The target is a four-carbon acid sugar kinase family protein from Alcaligenaceae, possibly a single domain of it.

Target sequence: MKPTIAIVADDLTGSGDTAVQFVRAGWCTHLSIGGADEALSGPAHDGVEVLAVTTNSRALSAADAADVIRGNVRQLRDAGVTRLYKKVNG

Starting binder sequence: QNYKLKNLSFKEVLKRLEKIVEKFEKNIPFNEEKVEEFSEELNELKKMVIELGEEEGLKPKFYYKIEEDKLKLWIHFKKQ

Computed backbone of the complex, before any changes:
């Protein structure tokens, strides 16, 4: 099923804290590690409405990390996400 | 009894999970002993996630795999 909302964060705490708000609001919410590839290919076809994605970019250069984030965002948009929240530790 | 579970927020559960992920990344490559150790920690966390989700009136699911030195993990919450 196509998620409507996505959360993209660079760590699990960031993605999870935001995802819990949607869980408490009654949204069917799926949280994964490993980026959009793992989130979209996993057992997430049970009518997921909110998809919380944690990127793992610590082993990458800054340029490669930015490319990973762009790639994840593109994949989520292509999957039908209409609202996207970014949570990046600053 | 149940007051401990109500005081243990999803935030605390996520912090514990993040520590497991960090420990996982620091212990690559794995042997069988390490895989078993991480599996035990993840199974305990799975019980906590399920208990917290059920207390919130949700249908929790928790899946994980350890393959080729990668931890893959999915947590799913849906209203009953």
């Amino acid at each position: 099923m196509k998620p409507t909302i996505a959360i993209v964060a660079d760590d699990l705490t960031g993605s999870g804290d935001t995802a819990v708000q949607f869980v408490r609001a009654g949204w069917c919410t799926h949280l994964s590690i490993g980026g959009a590839d793992e989130a979209l290919s996993g057992p997430a076809h049970d009518g997921v409405e909110v998809l919380a994605v944690t990127t793992n970019s610590r082993a990458l250069s800054a340029a490669d990390a930015a490319d990973v984030i762009r790639g994840n965002v593109r994949q989520l948009r292509d999957a039908g996400v209409t609202r996207l929240y970014k949570k990046v530790n600053g | 009894q149940n007051y401990k579970l109500k005081n243990l927020s999803f935030k605390e559960v996520l912090k514990r999970l993040e520590k497991i992920v960090e420990k996982f990344e620091k212990n690559i490559p794995f042997n069988e002993e390490k895989v078993e150790e991480f599996s035990e920690e993840l199974n305990e966390l799975k019980k906590m996630v399920i208990e917290l989700g059920e207390e919130e009136g949700l249908k929790p699911k928790f899946y994980y795999k350890i393959e080729e030195d990668k931890l893959k993990l999915w947590i799913h919450f849906k209203k009953q």

All structures and binding effects described here come from computation, and none has been measured.

Step 1 makes the binder mutations K11R and K61R, and computed binding stays about level. On the binder's second helix, K11 only grazes target D17, whereas arginine forms a salt bridge with it. R61, on the first strand, gains a faint contact with target A44. Binder E56 meanwhile loses its salt bridge to target R24, which may cancel the gain. The starting design remains the running best.

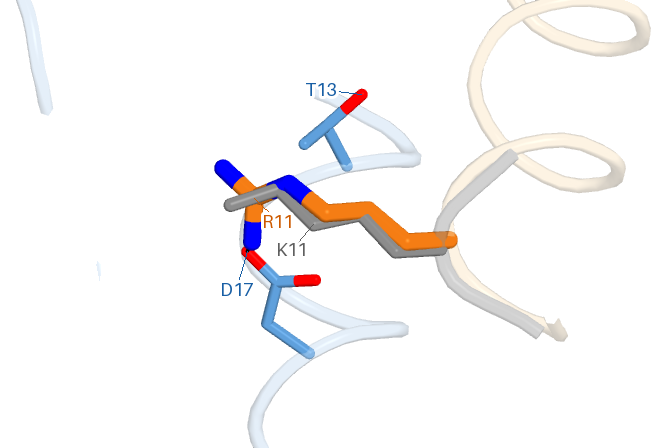
K11R beside target T13 and D17, with the old side chain in gray, the new one in orange and target residues in blue. These views use one predicted model apiece and draw its polar contacts as dashes; the text follows the consensus of the predictions, so the two can differ.

Step 2 combines K11S, E18A, L71Y and K72N, and the modelled interaction is essentially unchanged. S11 hydrogen-bonds to target D17. A18 gives up a hydrogen bond to target T13, but removes a negative charge near target D11 and rests against target L12. On the second strand, Y71 loses the leucine's contact with target I33, and N72 still touches target E38 without the lysine's salt bridge. Gains and losses plausibly balance, and nothing is kept.

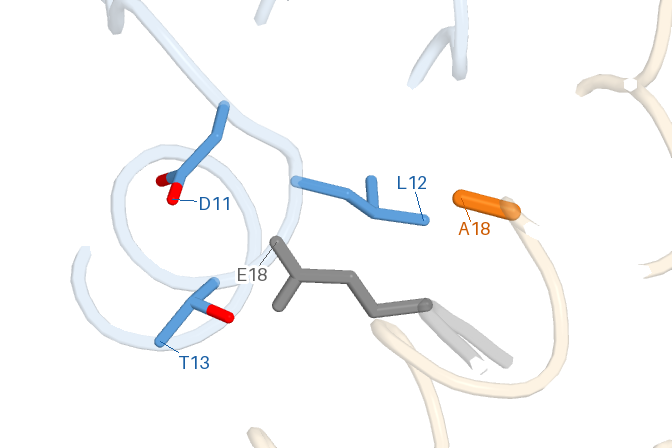
E18A with target D11, L12 and T13.

Step 3, P60A with F77M, is favored by the calculation. On the second strand, F77 lies against target V23 and makes a backbone hydrogen bond with target T29. Methionine preserves both and also reaches target V20, suggesting that a flexible hydrophobic chain fits this nonpolar helix face well. Position 60 is off the interface, but replacing proline restores a backbone NH and could steady the first strand. Either mutation may be responsible, and both enter the running best.

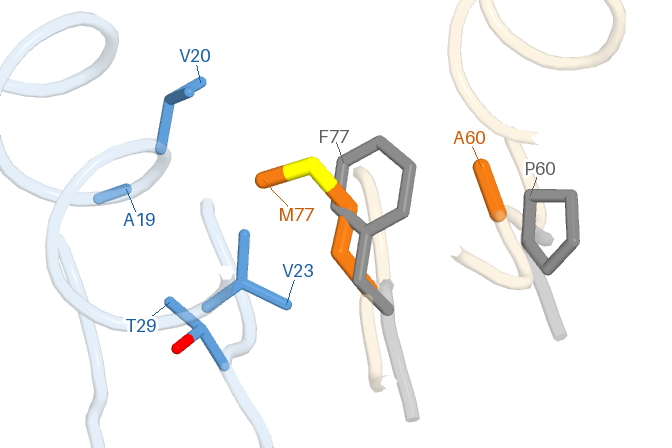
F77M and P60A, shown with target A19, V20, V23 and T29.

Step 4 introduces K11E, E18D and Y63L, with little effect on computed binding. E11 places a negative charge by target D17. D18 remains close to the like-charged target D11 and trades a hydrogen bond with target T13 for one to the backbone of target L12. On the first strand, L63 keeps the tyrosine's contact with target P43 but loses target H45, hydrogen bond included. The contacts do not explain why these apparent costs are tolerated. The running best stands.

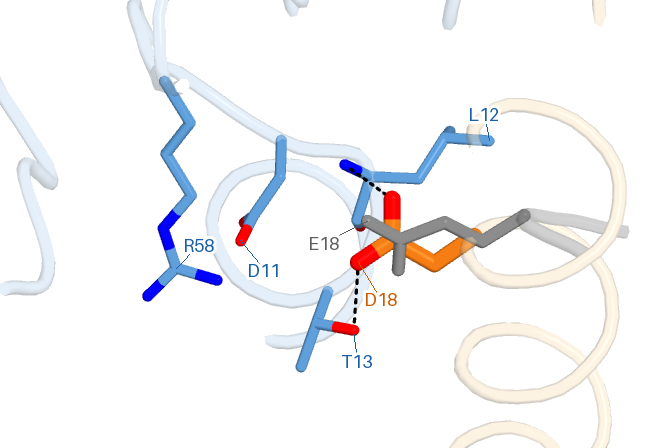
E18D among target D11, L12, T13 and R58.

With E18Q, S39A and G53L in step 5, the modelled interaction gets stronger. Glutamine is about the size of glutamate but carries no charge to repel target D11. It hydrogen-bonds to target N56 and the backbone of target L12, in place of target T13. On the third helix, A39 is away from the target and L53 just brushes target V20, though both residues suit a helix better than those they replace. Charge relief and a steadier helix are both possible reasons, and all three mutations are carried forward.

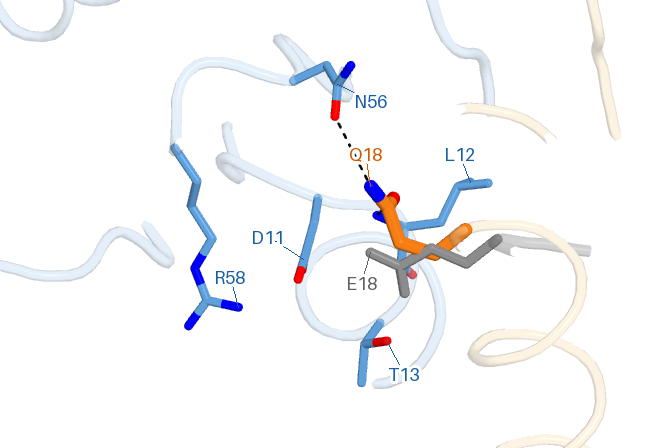
E18Q surrounded by target D11, L12, T13, N56 and R58.

Step 6 tries E25I and L58K, which the calculation neither favors nor disfavors. I25, on the second helix, replaces a hydrogen bond to target N56 with a packing contact. K58, on the first strand, lies against target V23 as leucine did, presumably using the hydrocarbon part of its chain. Binder K79 also loses touch with target R24 and G26. Neither mutation is retained.

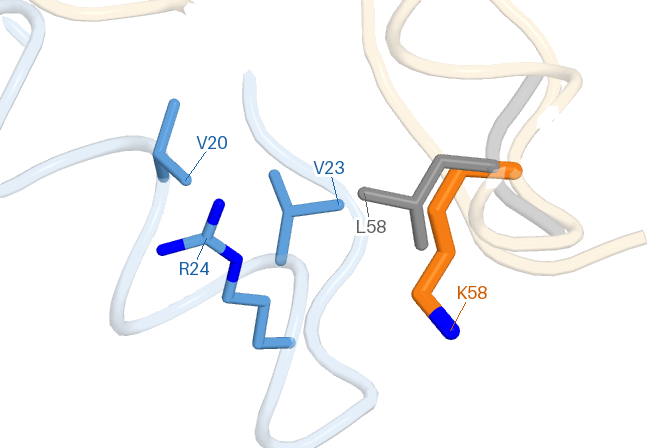
L58K near target V20, V23 and R24.

In step 7, K11R, I75Y and K78R send computed binding sharply down. R11 again bridges to target D17, and R78 touches target C28 as lysine did. Y75 keeps the isoleucine's backbone hydrogen bond and side-chain contact with target L31, but farther along this strand binder L71 loses target I33. A large, polar-tipped ring may fit poorly where the two strands pair, although the step does not isolate it. The running best is unchanged.

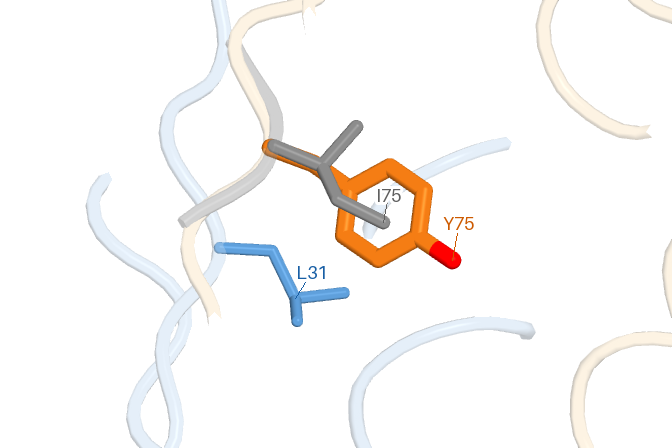
I75Y against target L31.

Step 8 brings L53F, M77I and K79A, and the modelled interaction gets much weaker. In the running best, M77 reaches target A19, V23 and L31. The shorter, branched isoleucine keeps only V23 and the backbone bond to target T29. A79 loses the lysine's hydrogen bond to the backbone of target R24 and its packing against R24 and G26, while F53 loses a marginal contact with target V20. Thinner coverage of this target helix is a likely cause, and the set is discarded.

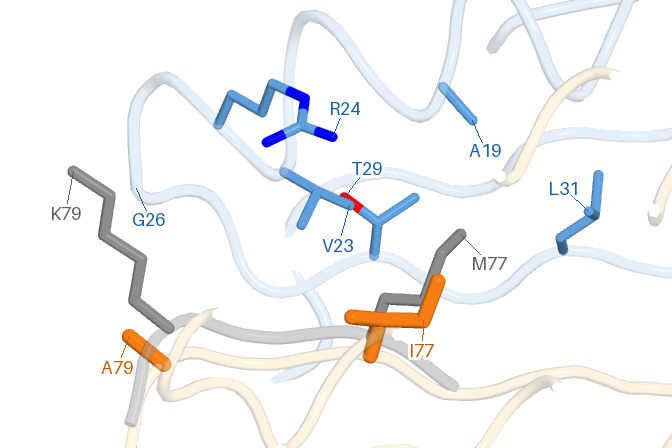
M77I and K79A with target A19, V23, R24, G26, T29 and L31.

The mutations of step 9, L17P, E56D and K78R, are strongly disfavored by the calculation. Each retains its partner on the target: P17 touches L12, D56 bridges to R24, and R78 touches C28. Binder L71 again loses target I33, but the contacts say little about so large a drop. Proline cannot donate a backbone hydrogen bond, so within the second helix it probably disturbs the binder's fold. None is kept.

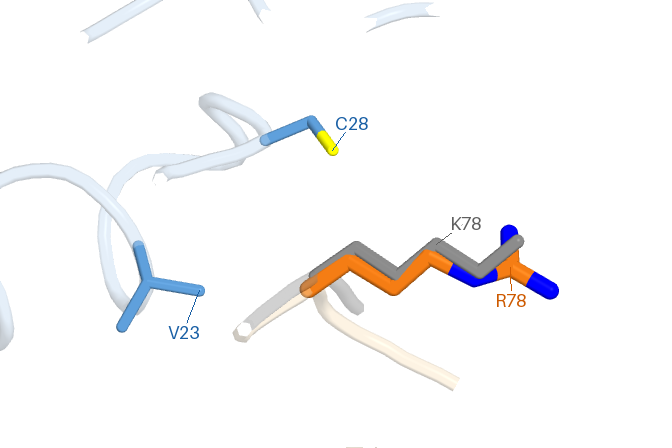
K78R with target V23 and C28.

Step 10 makes M48V, L58I, L73V and K78R, and computed binding goes up. I58 stays against target V23, and V73 keeps both its backbone hydrogen bond and its packing with target I33. These β-branched residues generally suit strands and may firm up the sheet. R78 adds a hydrogen bond to the backbone of target D46, while V48 lies off the interface. Elsewhere, binder L14 gains target L12 and binder L17 gains target I33, although Q18 loses its hydrogen bonds.

All four mutations join the running best, with credit unassigned. K78R was also present in steps 7 and 9, a reminder that a group's outcome is no verdict on each member.

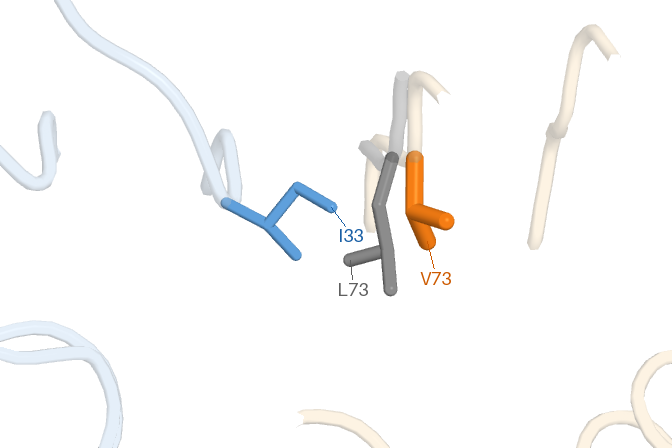
L73V next to target I33.

Step 11 pairs K11R with K72M, and the modelled interaction weakens. R11 keeps the lysine's contact with target T13 and adds the salt bridge to target D17. M72 still touches target E38, but no longer offers a positive charge beside that acid. The lost charge may matter, though N72 was tolerated in the different setting of step 2. The running best holds.

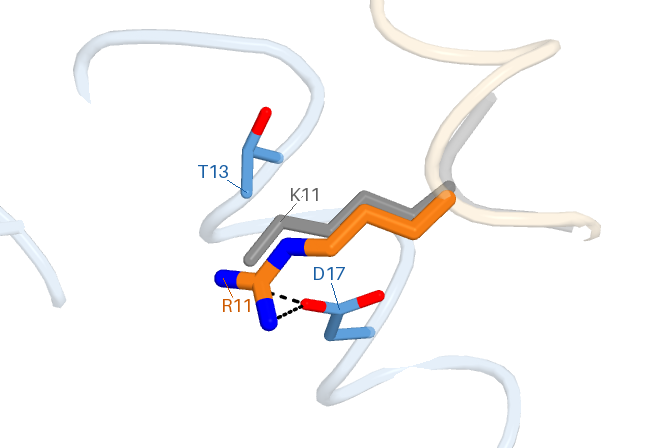
K11R alongside target T13 and D17.

Step 12, comprising K11S, L14F, R78M and K79G, is disfavored by the calculation. F14 extends the leucine's contacts with target L12 and G16 to D17, V20 and L31, and S11 exchanges contact with target T13 for a hydrogen bond to target D17. However, M78 and G79 lose the hydrogen bonds to the backbones of target D46 and R24, respectively. Those losses may outweigh the broader packing, or the ring may crowd the site. The set is dropped.

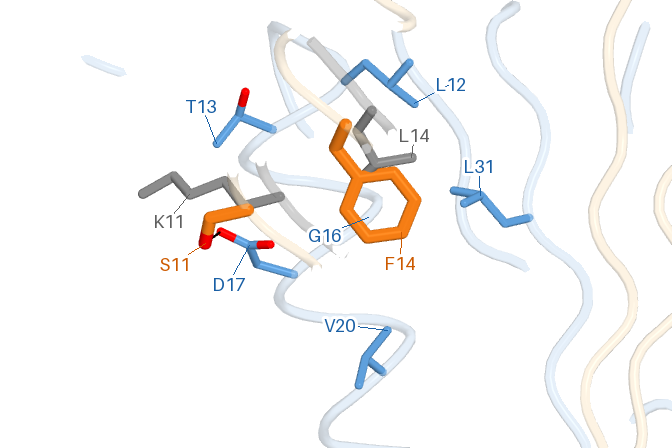
L14F and K11S with target L12, T13, G16, D17, V20 and L31.

For K59E and K72M in step 13, computed binding goes down. Position 59, on the first strand, makes no lasting target contact with either residue, and M72 again touches target E38 without a charge. Two declines now share K72M, which hints that lysine suits this acidic neighbor better, though each came with another mutation. Both lysines stay.

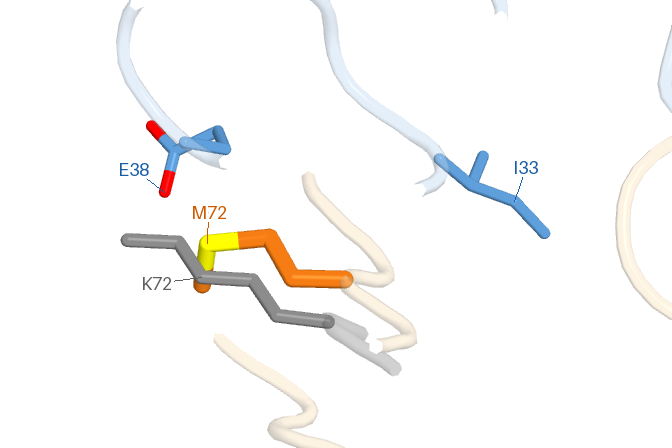
K72M near target I33 and E38.

Step 14 tests F10L, Y63F and I75V, giving a weaker modelled interaction. On the second helix, L10 keeps target V20 but loses the phenylalanine's contact with target G16, where the lack of a side chain leaves room for a ring. F63 still touches target P43 and H45 but has no hydroxyl to bond with H45. V75 retains its contacts with target L31, while binder R78 loses its bond to target D46. Trimming all three side chains may loosen the fit, and none is carried forward.

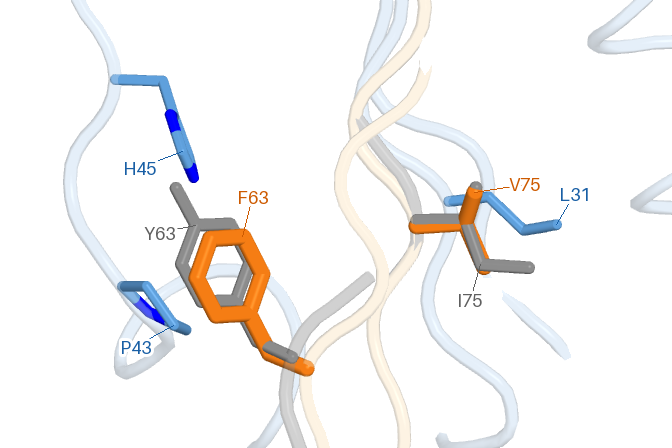
I75V and Y63F with target L31, P43 and H45.

Step 15 substitutes K11L and K70I, a pair the calculation disfavors. L11 touches target T13 just as lysine does. On the second strand, K70 forms a salt bridge with target E38, whereas isoleucine makes no lasting contact. That missing charge pair is the most evident explanation, and the running best keeps both lysines.

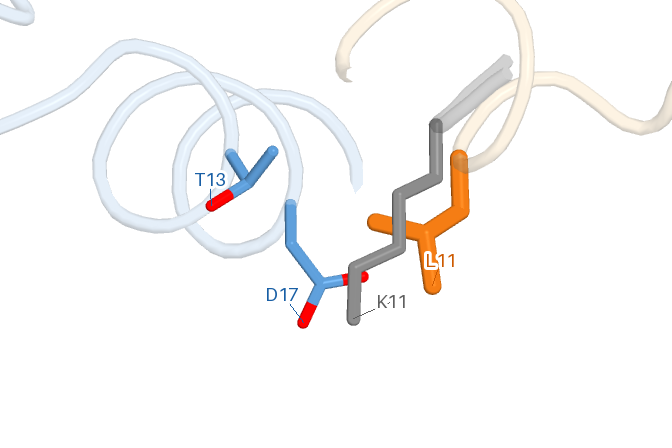
K11L beside target T13 and D17.

With Y63D and D69Y in step 16, computed binding falls. D63 still touches target P43 but loses the tyrosine's packing and hydrogen bond with target H45. Loop position 69 stays clear of the target either way. Binder W74 also loses target S32, and binder L14 loses target L12. A short, charged side chain probably covers the P43 loop less well than the larger, less polar tyrosine or leucine. Neither mutation is adopted.

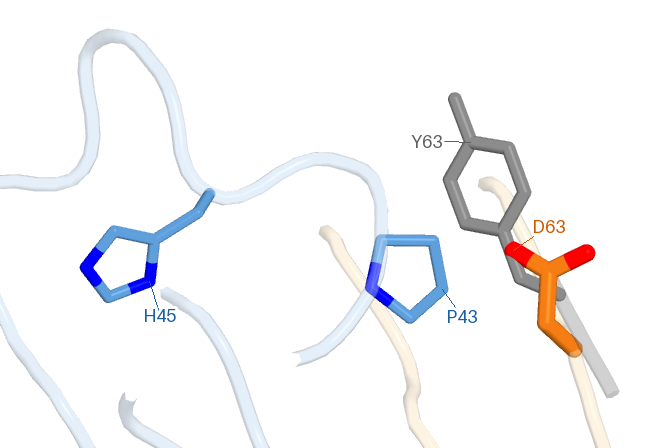
Y63D with target P43 and H45.

Step 17 combines K11R, L52K, F62M and Y63D, and the modelled interaction gets weaker. R11 forms its salt bridge with target D17, while positions 52 and 62 make no target contact, so any effect there is likely to act through the fold. D63 now only skims target P43 and H45, consistent with step 16. The running best is unchanged.

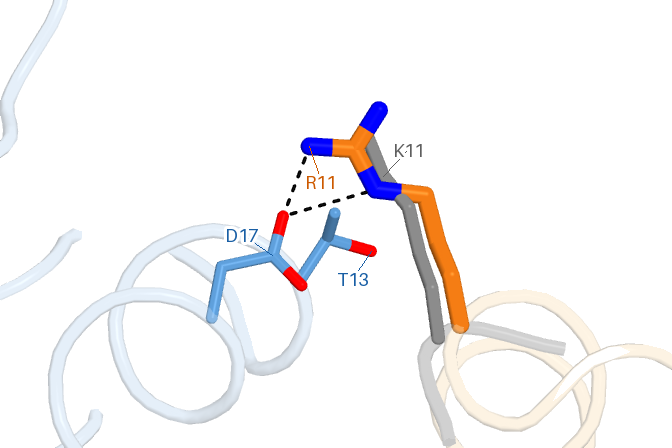
K11R shown with target T13 and D17.

The overall best is the design from step 10, carrying E18Q, S39A, M48V, G53L, L58I, P60A, L73V, F77M and K78R. Its computed binding is far stronger than that of the starting design, and its interface is predicted with confidence.

Final binder sequence: QNYKLKNLSFKEVLKRLQKIVEKFEKNIPFNEEKVEEFAEELNELKKVVIELLEEEGIKAKFYYKIEEDKLKVWIHMRKQ

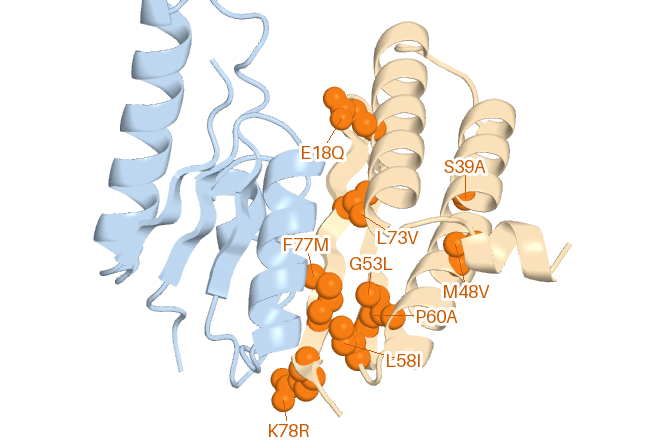
The whole final complex, with the target in pale blue, the binder in pale orange and side chains that differ from the start as orange spheres.

For this target, the predictions favor a binder strand paired with the target's own, with binder V73, I75 and M77 making backbone hydrogen bonds to target I33, L31 and T29. The preferred side chains are branched and hydrophobic at 73 and 75, and long and flexible at 77. Binder W74, never mutated here, covers target H30, S32, G42 and P43, with Y63 alongside on P43 and H45. Hydrophobic binder residues F10, L14, L17 and I58 complete the cover over target L12, G16, V20, V23 and I33.

Around this core, the predictions favor lysines at binder 70 and 72 near target E38, an acid at binder 56 opposite target R24, and long basic chains at binder 78 and 79 that reach the target's backbone. Neutral glutamine at binder 18 avoids a like-charge pairing with target D11. A salt bridge from binder 11 to target D17 never accompanies a predicted gain. The changes to avoid, all inferred from mutations made in groups, are proline in the second helix, tyrosine at 75, isoleucine at 77, aspartate at 63, and removal of the positive charges near target E38.